Q: The target is 16S rRNA aminocarboxypropyltransferase from Sulfolobaceae, possibly just one domain of it: MNIYIIDLDQDDPKKCTGKRLIKFGYAKRTRKPLGIVLNPISSIPVSIKDREIILNIGLTVIDSSWNKSDIEFFSKFKNKFSRRLPFLLAGNPINYSKPYKLSSIEAAAASLYIIGEENIAVEILNKVKWGHTFLELNGELLKSYEGKSDSEILQIESDFLREPQ

The starting minibinder is: MGYPQGPGDFDPNKPYDPRFIEFLAAQMRFYARFYRKTERKIKKSGKATKRQEKLLKIIKKIYDALKKEYDKQVKAYLASQ

The predicted pose of the binder on its target:
């Protein structure tokens, strides 16, 4: 299992959870995308179809502040291996003021959970204090996405987003 | 710092996108649902655990932030009309 971080060196290391994945020994730094690439401008959600590529080649997380210039930059990484995450709820306290954003640790763990690597996903989340909060908030969503195709995940996501209060 | 979310072709730099406004509203509904679900679990068990108390506080903080951003986006959208 290989997790790769494209680190743009834009932020405080304590706020940049991609650097934490490297520090904990779960990820390696890279300049090029390898395997499946988490890119929020992709229209294709990560799914069980990506399992063999993630396990045998890797999962790349782009760790940046996601400002305007980053979006033009991420268009250059958009290819047939680009995936987005389906709808999830933020757990990292750094993002409570912008809860439509996930941390890199949350993004990597969620991708692994969706492809059926729940034990590794939980192990990664256990390295941070908010990890159990993330799992509590997203447990039902992650379980519903786990082992599903990209088209099934899109339907599940659409149903969740349209649910009445 | 983070990984922005939205429906597929979402652009986080578009400050008054109606699709983003709808997405924020959907997040508010899901956090409110989690709040109510947690309250029902507390009522069923008769006592809130420390984790449940912390979770309610977190959900409220996040909901309030979503509402602040939602109100900001709606105001910007109406001002652009």
């Amino acid at each position: 299992m290989n997790i790769y971080i494209i680190d743009l060196d834009q932020d405080d290391p304590k706020k940049c959870t991609g650097k934490r994945l490297i520090k904990f020994g779960y990820a390696k730094r890279t300049r090029k995308p390898l395997g499946i690439v988490l890119n929020p401008i992709s229209s294709i959600p990560v799914s069980i179809k990506d399992r063999e590529i993630i396990l045998n080649i890797g999962l790349t997380v782009i760790d940046s502040s996601w400002n305007k210039s980053d979006i033009e930059f991420f268009s250059k990484f958009k290819n047939k291996f680009s995936r987005r995450l389906p709808f999830l709820l933020a757990g990292n306290p750094i993002n409570y003021s912008k809860p439509y954003k996930l941390s890199s640790i949350e993004a990597a763990a969620a991708s692994l959970y969706i492809i059926g690597e729940e034990n590794i996903a939980v192990e990664i989340l256990n390295k941070v204090k908010w990890g159990h909060t993330f799992l509590e908030l997203n447990g039902e969503l992650l379980k519903s996405y786990e082992g599903k195709s990209d088209s099934e995940i899109l339907q599940i996501e659409s149903d969740f987003l349209r649910e009445p209060q | 710092m983070g990984y922005p979310q939205g429906p597929g072709d979402f652009d986080p730099n578009k400050p008054y996108d109606p699709r983003f406004i709808e997405f924020l509203a959907a997040q508010m509904r899901f956090y409110a649902r989690f709040y109510r679900k947690t309250e029902r679990k507390i009522k069923k068990s008769g006592k809130a655990t420390k984790r449940q108390e912390k979770l309610l506080k977190i959900i409220k903080k996040i909901y309030d932030a979503l509402k602040k951003e939602y109100d900001k986006q709606v105001k910007a959208y109406l001002a652009s009309q």

A: Every structure and outcome here is predicted by a model, not measured in an experiment.

Q: One variant puts isoleucine in place of Met1, glutamate in place of Gln5 and glutamine in place of Phe30. Loop residue Met1 touches target Lys15, Cys16 and Ser64, Gln5 hydrogen-bonds to the target backbone at Leu88 and Tyr100, and Phe30, in the first helix, rests on target Phe87, Leu89 and Phe160. Would it bind less well than the starting design?

A: Yes, far less well, the model predicts. No reliable pose emerges. A polar group in Phe30's hydrophobic patch may be costly, but the replacements cannot be separated. The starting design remains the incumbent.

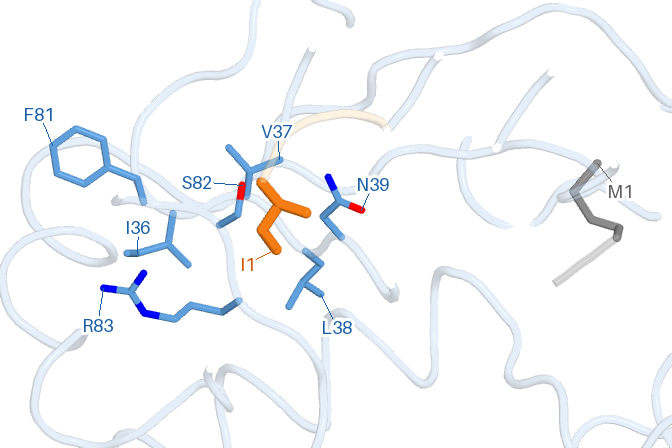
Isoleucine in place of Met1, overlaid on the incumbent's pose near target Leu38, Asn39 and Arg83, with old side chains gray, new ones orange and target residues blue. Throughout, dashed lines are the polar contacts of just the one model drawn; only those that persist from model to model count as bonds in the text.

Q: Suppose glutamate goes in place of Met1, isoleucine in place of Pro4 and valine in place of Phe34. Pro4 lies against target Pro40 and Trp66, and Phe34 against target Leu89 and Leu137. What happens to binding?

A: It likely improves, and this variant becomes the incumbent. Glu1 touches target Thr17, Ile4 meets Trp66, Tyr100 and Lys101, and Val34 keeps Leu137. Binder Asp9 gains bonds to target Ile41 and Lys78. The loop may be better seated, though no single replacement can take credit.

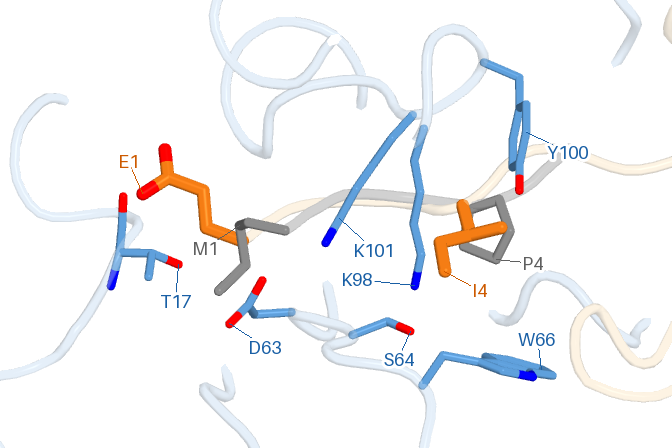
Glutamate in place of Met1 and isoleucine in place of Pro4, with target Thr17, Trp66, Tyr100 and Lys101.

Q: Loop residue Pro7 only grazes target Arg84. With glutamate in place of Pro7, does the binder hold more or less avidly?

A: Much less avidly, by prediction, with no dependable placement on the target. So faint a contact cannot explain that; perhaps proline's rigidity shapes the loop.

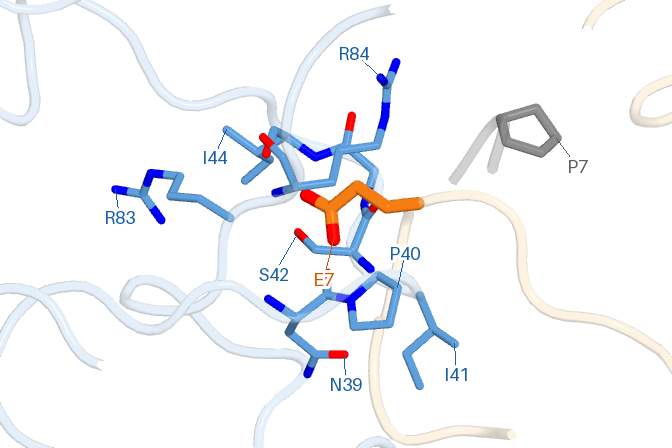
Glutamate in place of Pro7, overlaid on the incumbent's pose near target Ile41, Arg83 and Arg84.

Q: Tyr31, in the first helix, packs against target Leu89 and Leu137 and hydrogen-bonds to the backbone of Ala90. Is phenylalanine in place of Tyr31 expected to keep, gain or lose binding?

A: To lose a great deal. The ring keeps both leucines, but the hydrogen bond goes, the binder shifts, and its Asp9 and Ala26 lose contacts. The hydroxyl probably helps register the helix.

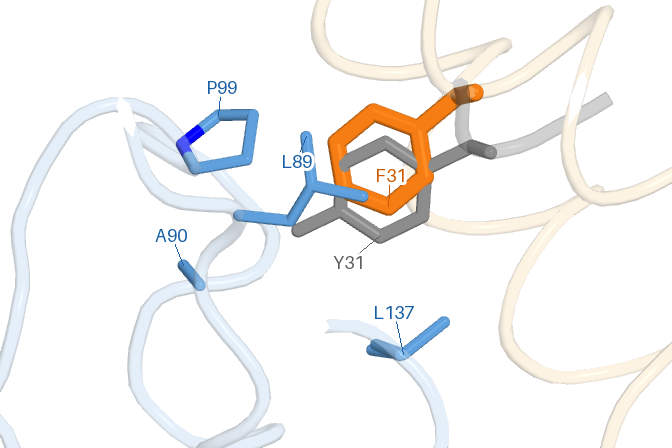
Phenylalanine in place of Tyr31, with target Leu89, Ala90 and Leu137.

Q: Leu66, in the second helix, sits on target Pro99. Would you expect phenylalanine in place of Leu66 to destabilise the complex?

A: Yes, probably severely. The model cannot place the binder with confidence. The larger, stiffer ring may not fit where leucine does.

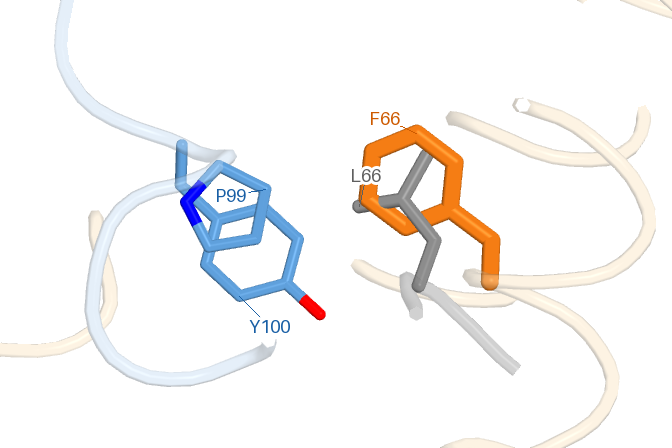
Phenylalanine in place of Leu66, with target Pro99 and Tyr100.

Q: Take glutamine in place of Arg33, asparagine in place of Lys37 and isoleucine in place of Leu55. Arg33 and Lys37 form salt bridges with target Glu163 and Glu140 respectively, and Leu55 touches target Leu137. Would this bind less well than the incumbent?

A: Yes, far less well in the prediction. Gln33 and Asn37 find no lasting partner, Ile55 only brushes target Thr133 and Glu136, and the pose moves. Losing positive charge beside an acidic surface is a plausible cause, though not isolated here.

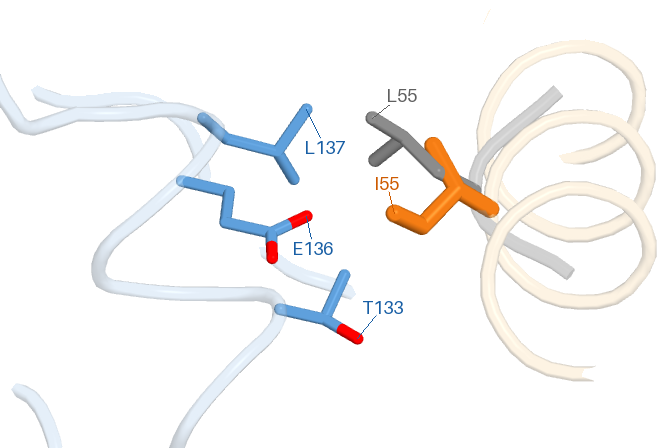
Isoleucine in place of Leu55, with target Thr133, Glu136 and Leu137.

Q: Suppose we have glutamate in place of Ala26, alanine in place of Ile59 and threonine in place of Lys61. Ala26 faces target Phe87 and Leu161, while on the second helix Ile59 meets target Leu137 and Lys61 meets target Tyr96. What becomes of binding?

A: It probably weakens sharply, as no credible pose appears. A charge against hydrophobic residues could be responsible, as could the reduced packing from shorter side chains.

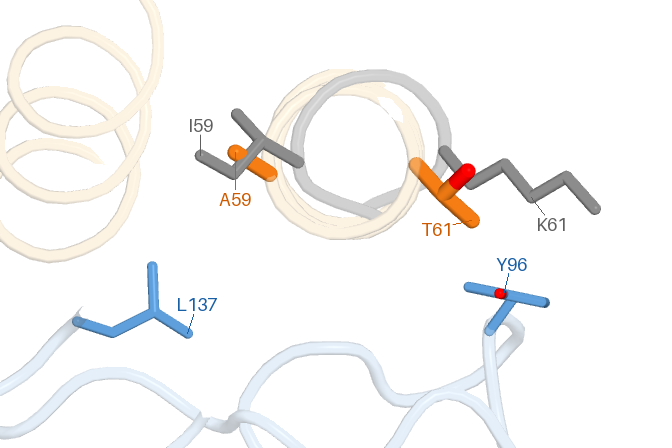
Threonine in place of Lys61 and alanine in place of Ile59, overlaid on the incumbent's pose with target Tyr96 and Leu137.

Q: Loop residue Asp11 makes only glancing contact with target Ile71. With proline in place of Asp11, is binding more or less avid?

A: Far less avid, the model suggests, and the pose is uncertain. The contacts don't explain it, but proline may restrict the loop's backbone unfavorably.

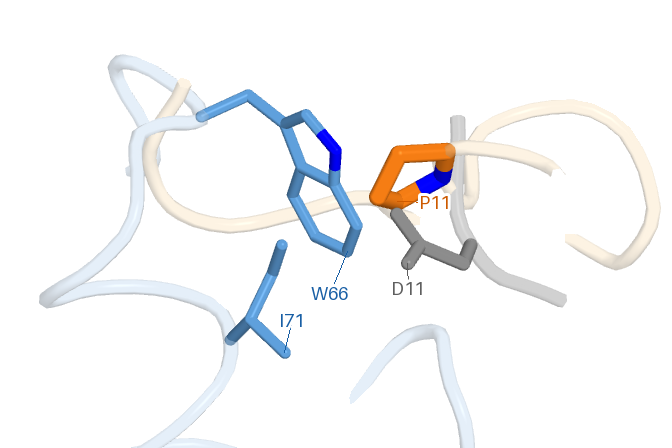
Proline in place of Asp11, overlaid on the incumbent's pose with target Trp66 and Ile71.

Q: Consider tyrosine in place of Ile4, valine in place of Ala26 and valine in place of Tyr31. The old residues touch, respectively, target Trp66, Tyr100 and Lys101; Phe87 and Leu161; and Leu89, Ala90 and Leu137. Is binding kept, gained or lost?

A: Some is likely lost. Tyr4 lies on target Pro40 and Trp66, Val26 keeps the same partners, and Val31 retains only Leu89. The missing bond to target Ala90 may matter again, although the contacts leave unclear why this variant suffers less than the one with Phe31.

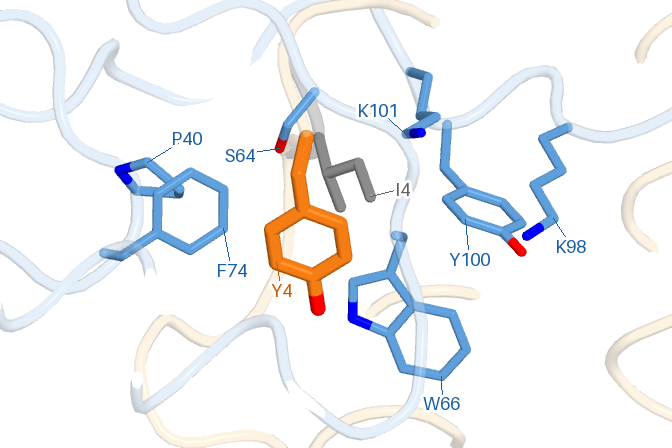
Tyrosine in place of Ile4, with target Pro40, Trp66, Tyr100 and Lys101.

Q: Loop residue Tyr3 nestles among target Leu38, Pro40, Leu85, Leu102 and Ala107, hydrogen-bonding to the backbone at Leu85 and Leu102. Would leucine in place of Tyr3 destabilise the complex?

A: Yes, greatly, according to the model, which finds no convincing pose. Leucine presumably underfills the pocket, and it has no hydroxyl to offer target Leu85.

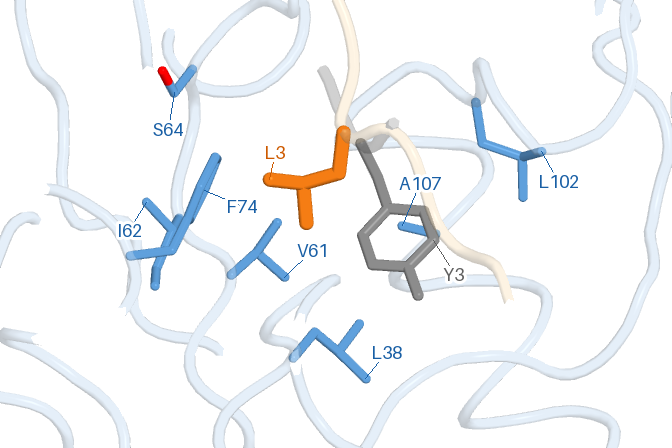
Leucine in place of Tyr3, with target Leu38, Leu102 and Ala107.

Q: Would phenylalanine alone in place of Ala26, beside target Phe87 and Leu161, bind less well than the incumbent?

A: No, it is predicted to bind about as well, and the incumbent stays. Phe26 touches the same residues. Elsewhere, binder Arg51 gains a hydrogen bond to target His132, while Asp9 lets go of target Ile41 and Lys78. The site seems to accept bulk without rewarding it.

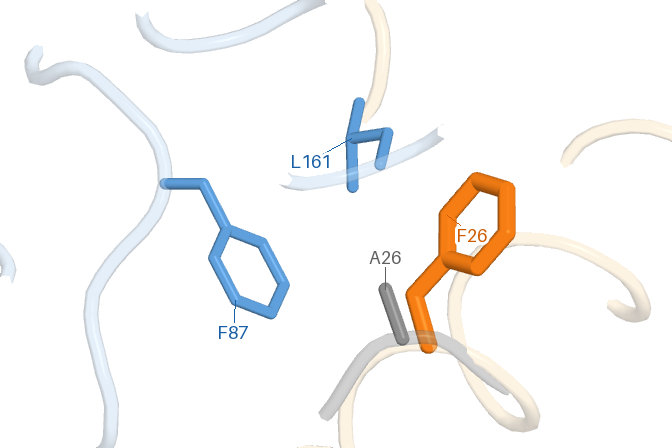
Phenylalanine in place of Ala26, with target Phe87 and Leu161.

Q: Suppose valine goes in place of Gln5, leucine in place of Asp9 and tyrosine in place of Ala26. Gln5 bonds to the target backbone at Leu88 and Tyr100, Asp9 pairs with the backbone of target Ile41 and the charge of Lys78, and Ala26 touches target Phe87 and Leu161. What happens?

A: Binding probably weakens drastically, with no trustworthy pose. Since a ring is tolerated at position 26, the loss of the loop's polar side chains is the likelier cause, though that is unproven.

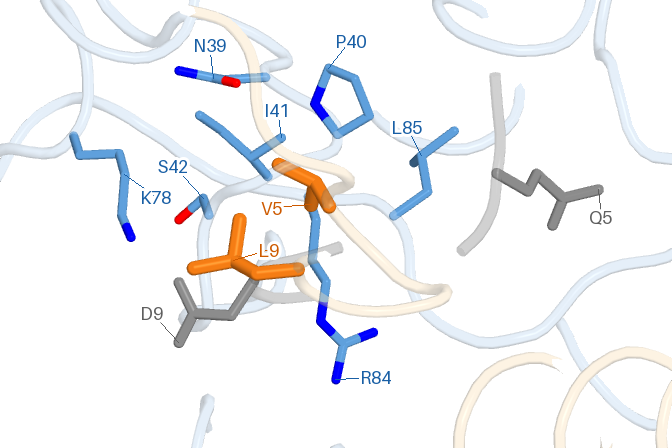
Valine in place of Gln5 and leucine in place of Asp9, overlaid on the incumbent's pose near target Ile41, Lys78 and Leu85.

Q: Phe23, in the first helix, leans on target Phe87. With tyrosine in place of Phe23, is binding more or less avid?

A: More avid, by prediction, so this is the new incumbent. Tyr23 keeps target Phe87 and reaches Leu161, and binder Gln5 gains a hydrogen bond to the backbone of target Pro86. The hydroxyl has no evident bonding partner, so the benefit may come from subtly better packing.

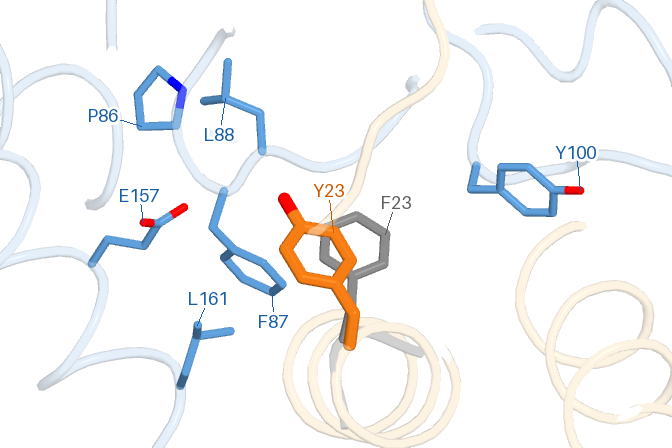
Tyrosine in place of Phe23, with target Pro86, Phe87 and Leu161.

Q: Take asparagine in place of Asp9, methionine in place of Phe20 and leucine in place of Ile58. Asp9 engages target Ile41 and Lys78, Phe20 in the first helix touches target Tyr100, and Ile58 in the second touches target Trp130 and Thr133. Should binding be kept, gained or lost?

A: Likely gained, and all three replacements enter the incumbent. Asn9 trades the salt bridge for a hydrogen bond to target Lys78 and extends its backbone pairing to Ser42. Met20 keeps target Tyr100, while Leu58 only skims Gly91, Tyr96 and Thr133. The added backbone pairing may help, but its share is unknown.

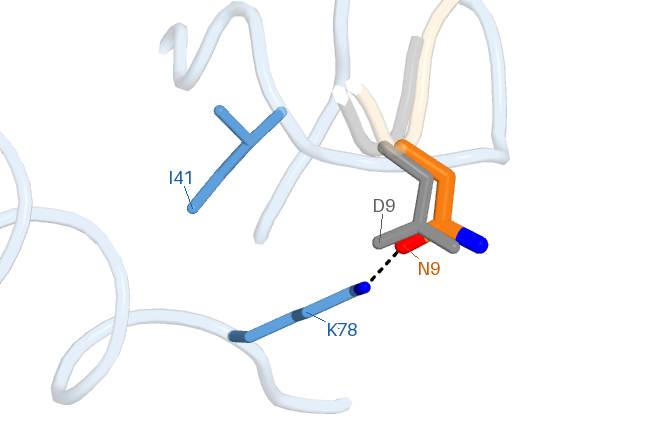
Asparagine in place of Asp9, with target Ile41 and Lys78.

Q: Arg33 now forms salt bridges with target Glu140 and Glu163. Would you expect glutamate in place of Arg33 to destabilise the complex?

A: Yes, the predicted loss is large. Glu33 holds no stable contact, and binder Gln5, Asn9 and Asn13 lose hydrogen bonds. Attraction presumably turns to repulsion. Together with the earlier Gln33 variant, this suggests a need for positive charge.

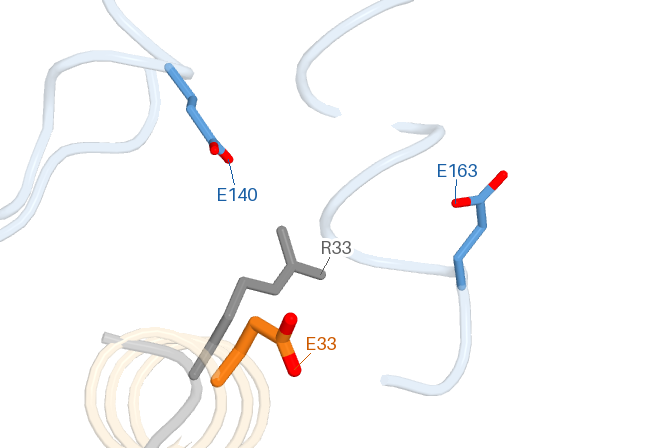
Glutamate in place of Arg33, with target Glu140 and Glu163.

Q: Gly2 bonds through its backbone to target Asp63 and Ser64. Would phenylalanine in place of Gly2 bind less well than the incumbent?

A: Yes, less well, the model predicts. Phe2 keeps target Ser64 and touches Lys101 but loses Asp63, and binder Asn13 releases target Trp66. Glycine's small size or flexibility probably suits this stretch.

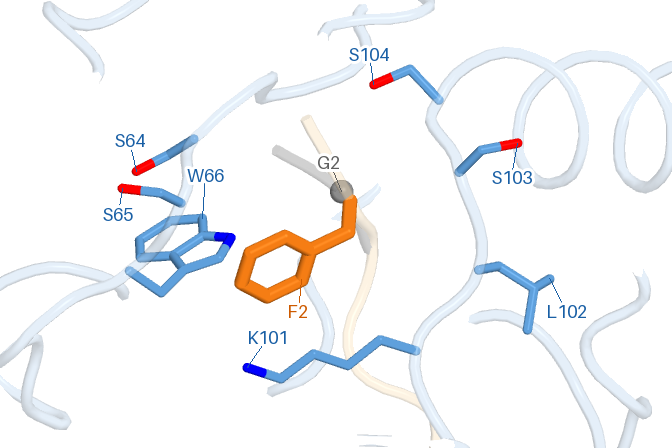
Phenylalanine in place of Gly2, with target Ser64, Trp66 and Lys101.

Q: Which design is best overall?

A: The one carrying Glu1, Ile4, Asn9, Met20, Tyr23, Val34 and Leu58, which has a confidently modelled interface and is predicted to bind far better than the start: EGYIQGPGNFDPNKPYDPRMIEYLAAQMRFYARVYRKTERKIKKSGKATKRQEKLLKLIKKIYDALKKEYDKQVKAYLASQ

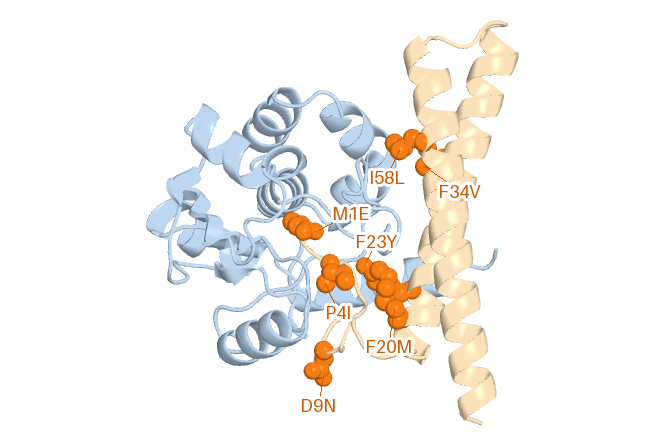
The whole final complex, with the target pale blue, the binder pale orange and side chains that differ from the start as orange spheres.

Q: What does this target want from a binder?

A: The predictions favor an N-terminal loop with glycine at position 2 and tyrosine at 3, filling the pocket around target Leu38 and Leu102. Ile4 against target Trp66 and polar Gln5 and Asn9 accompany the best result, although none is tested alone. Pro7 is worth keeping, and proline at 11 is best avoided.

On the first helix, they favor tyrosine at 23 beside target Phe87, tyrosine at 31 bonded to the backbone of target Ala90, and arginine at 33 facing target Glu140 and Glu163. Phe30 covers the hydrophobic patch at target Phe87, Leu89 and Phe160, and position 26 accepts alanine or phenylalanine. The second helix supplies hydrophobic packing, with Ile59 on target Leu137 and Leu66 on target Pro99. The predictions disfavor phenylalanine at 2 or 66, leucine at 3, loss of the hydroxyl at 31 and negative charge at 33.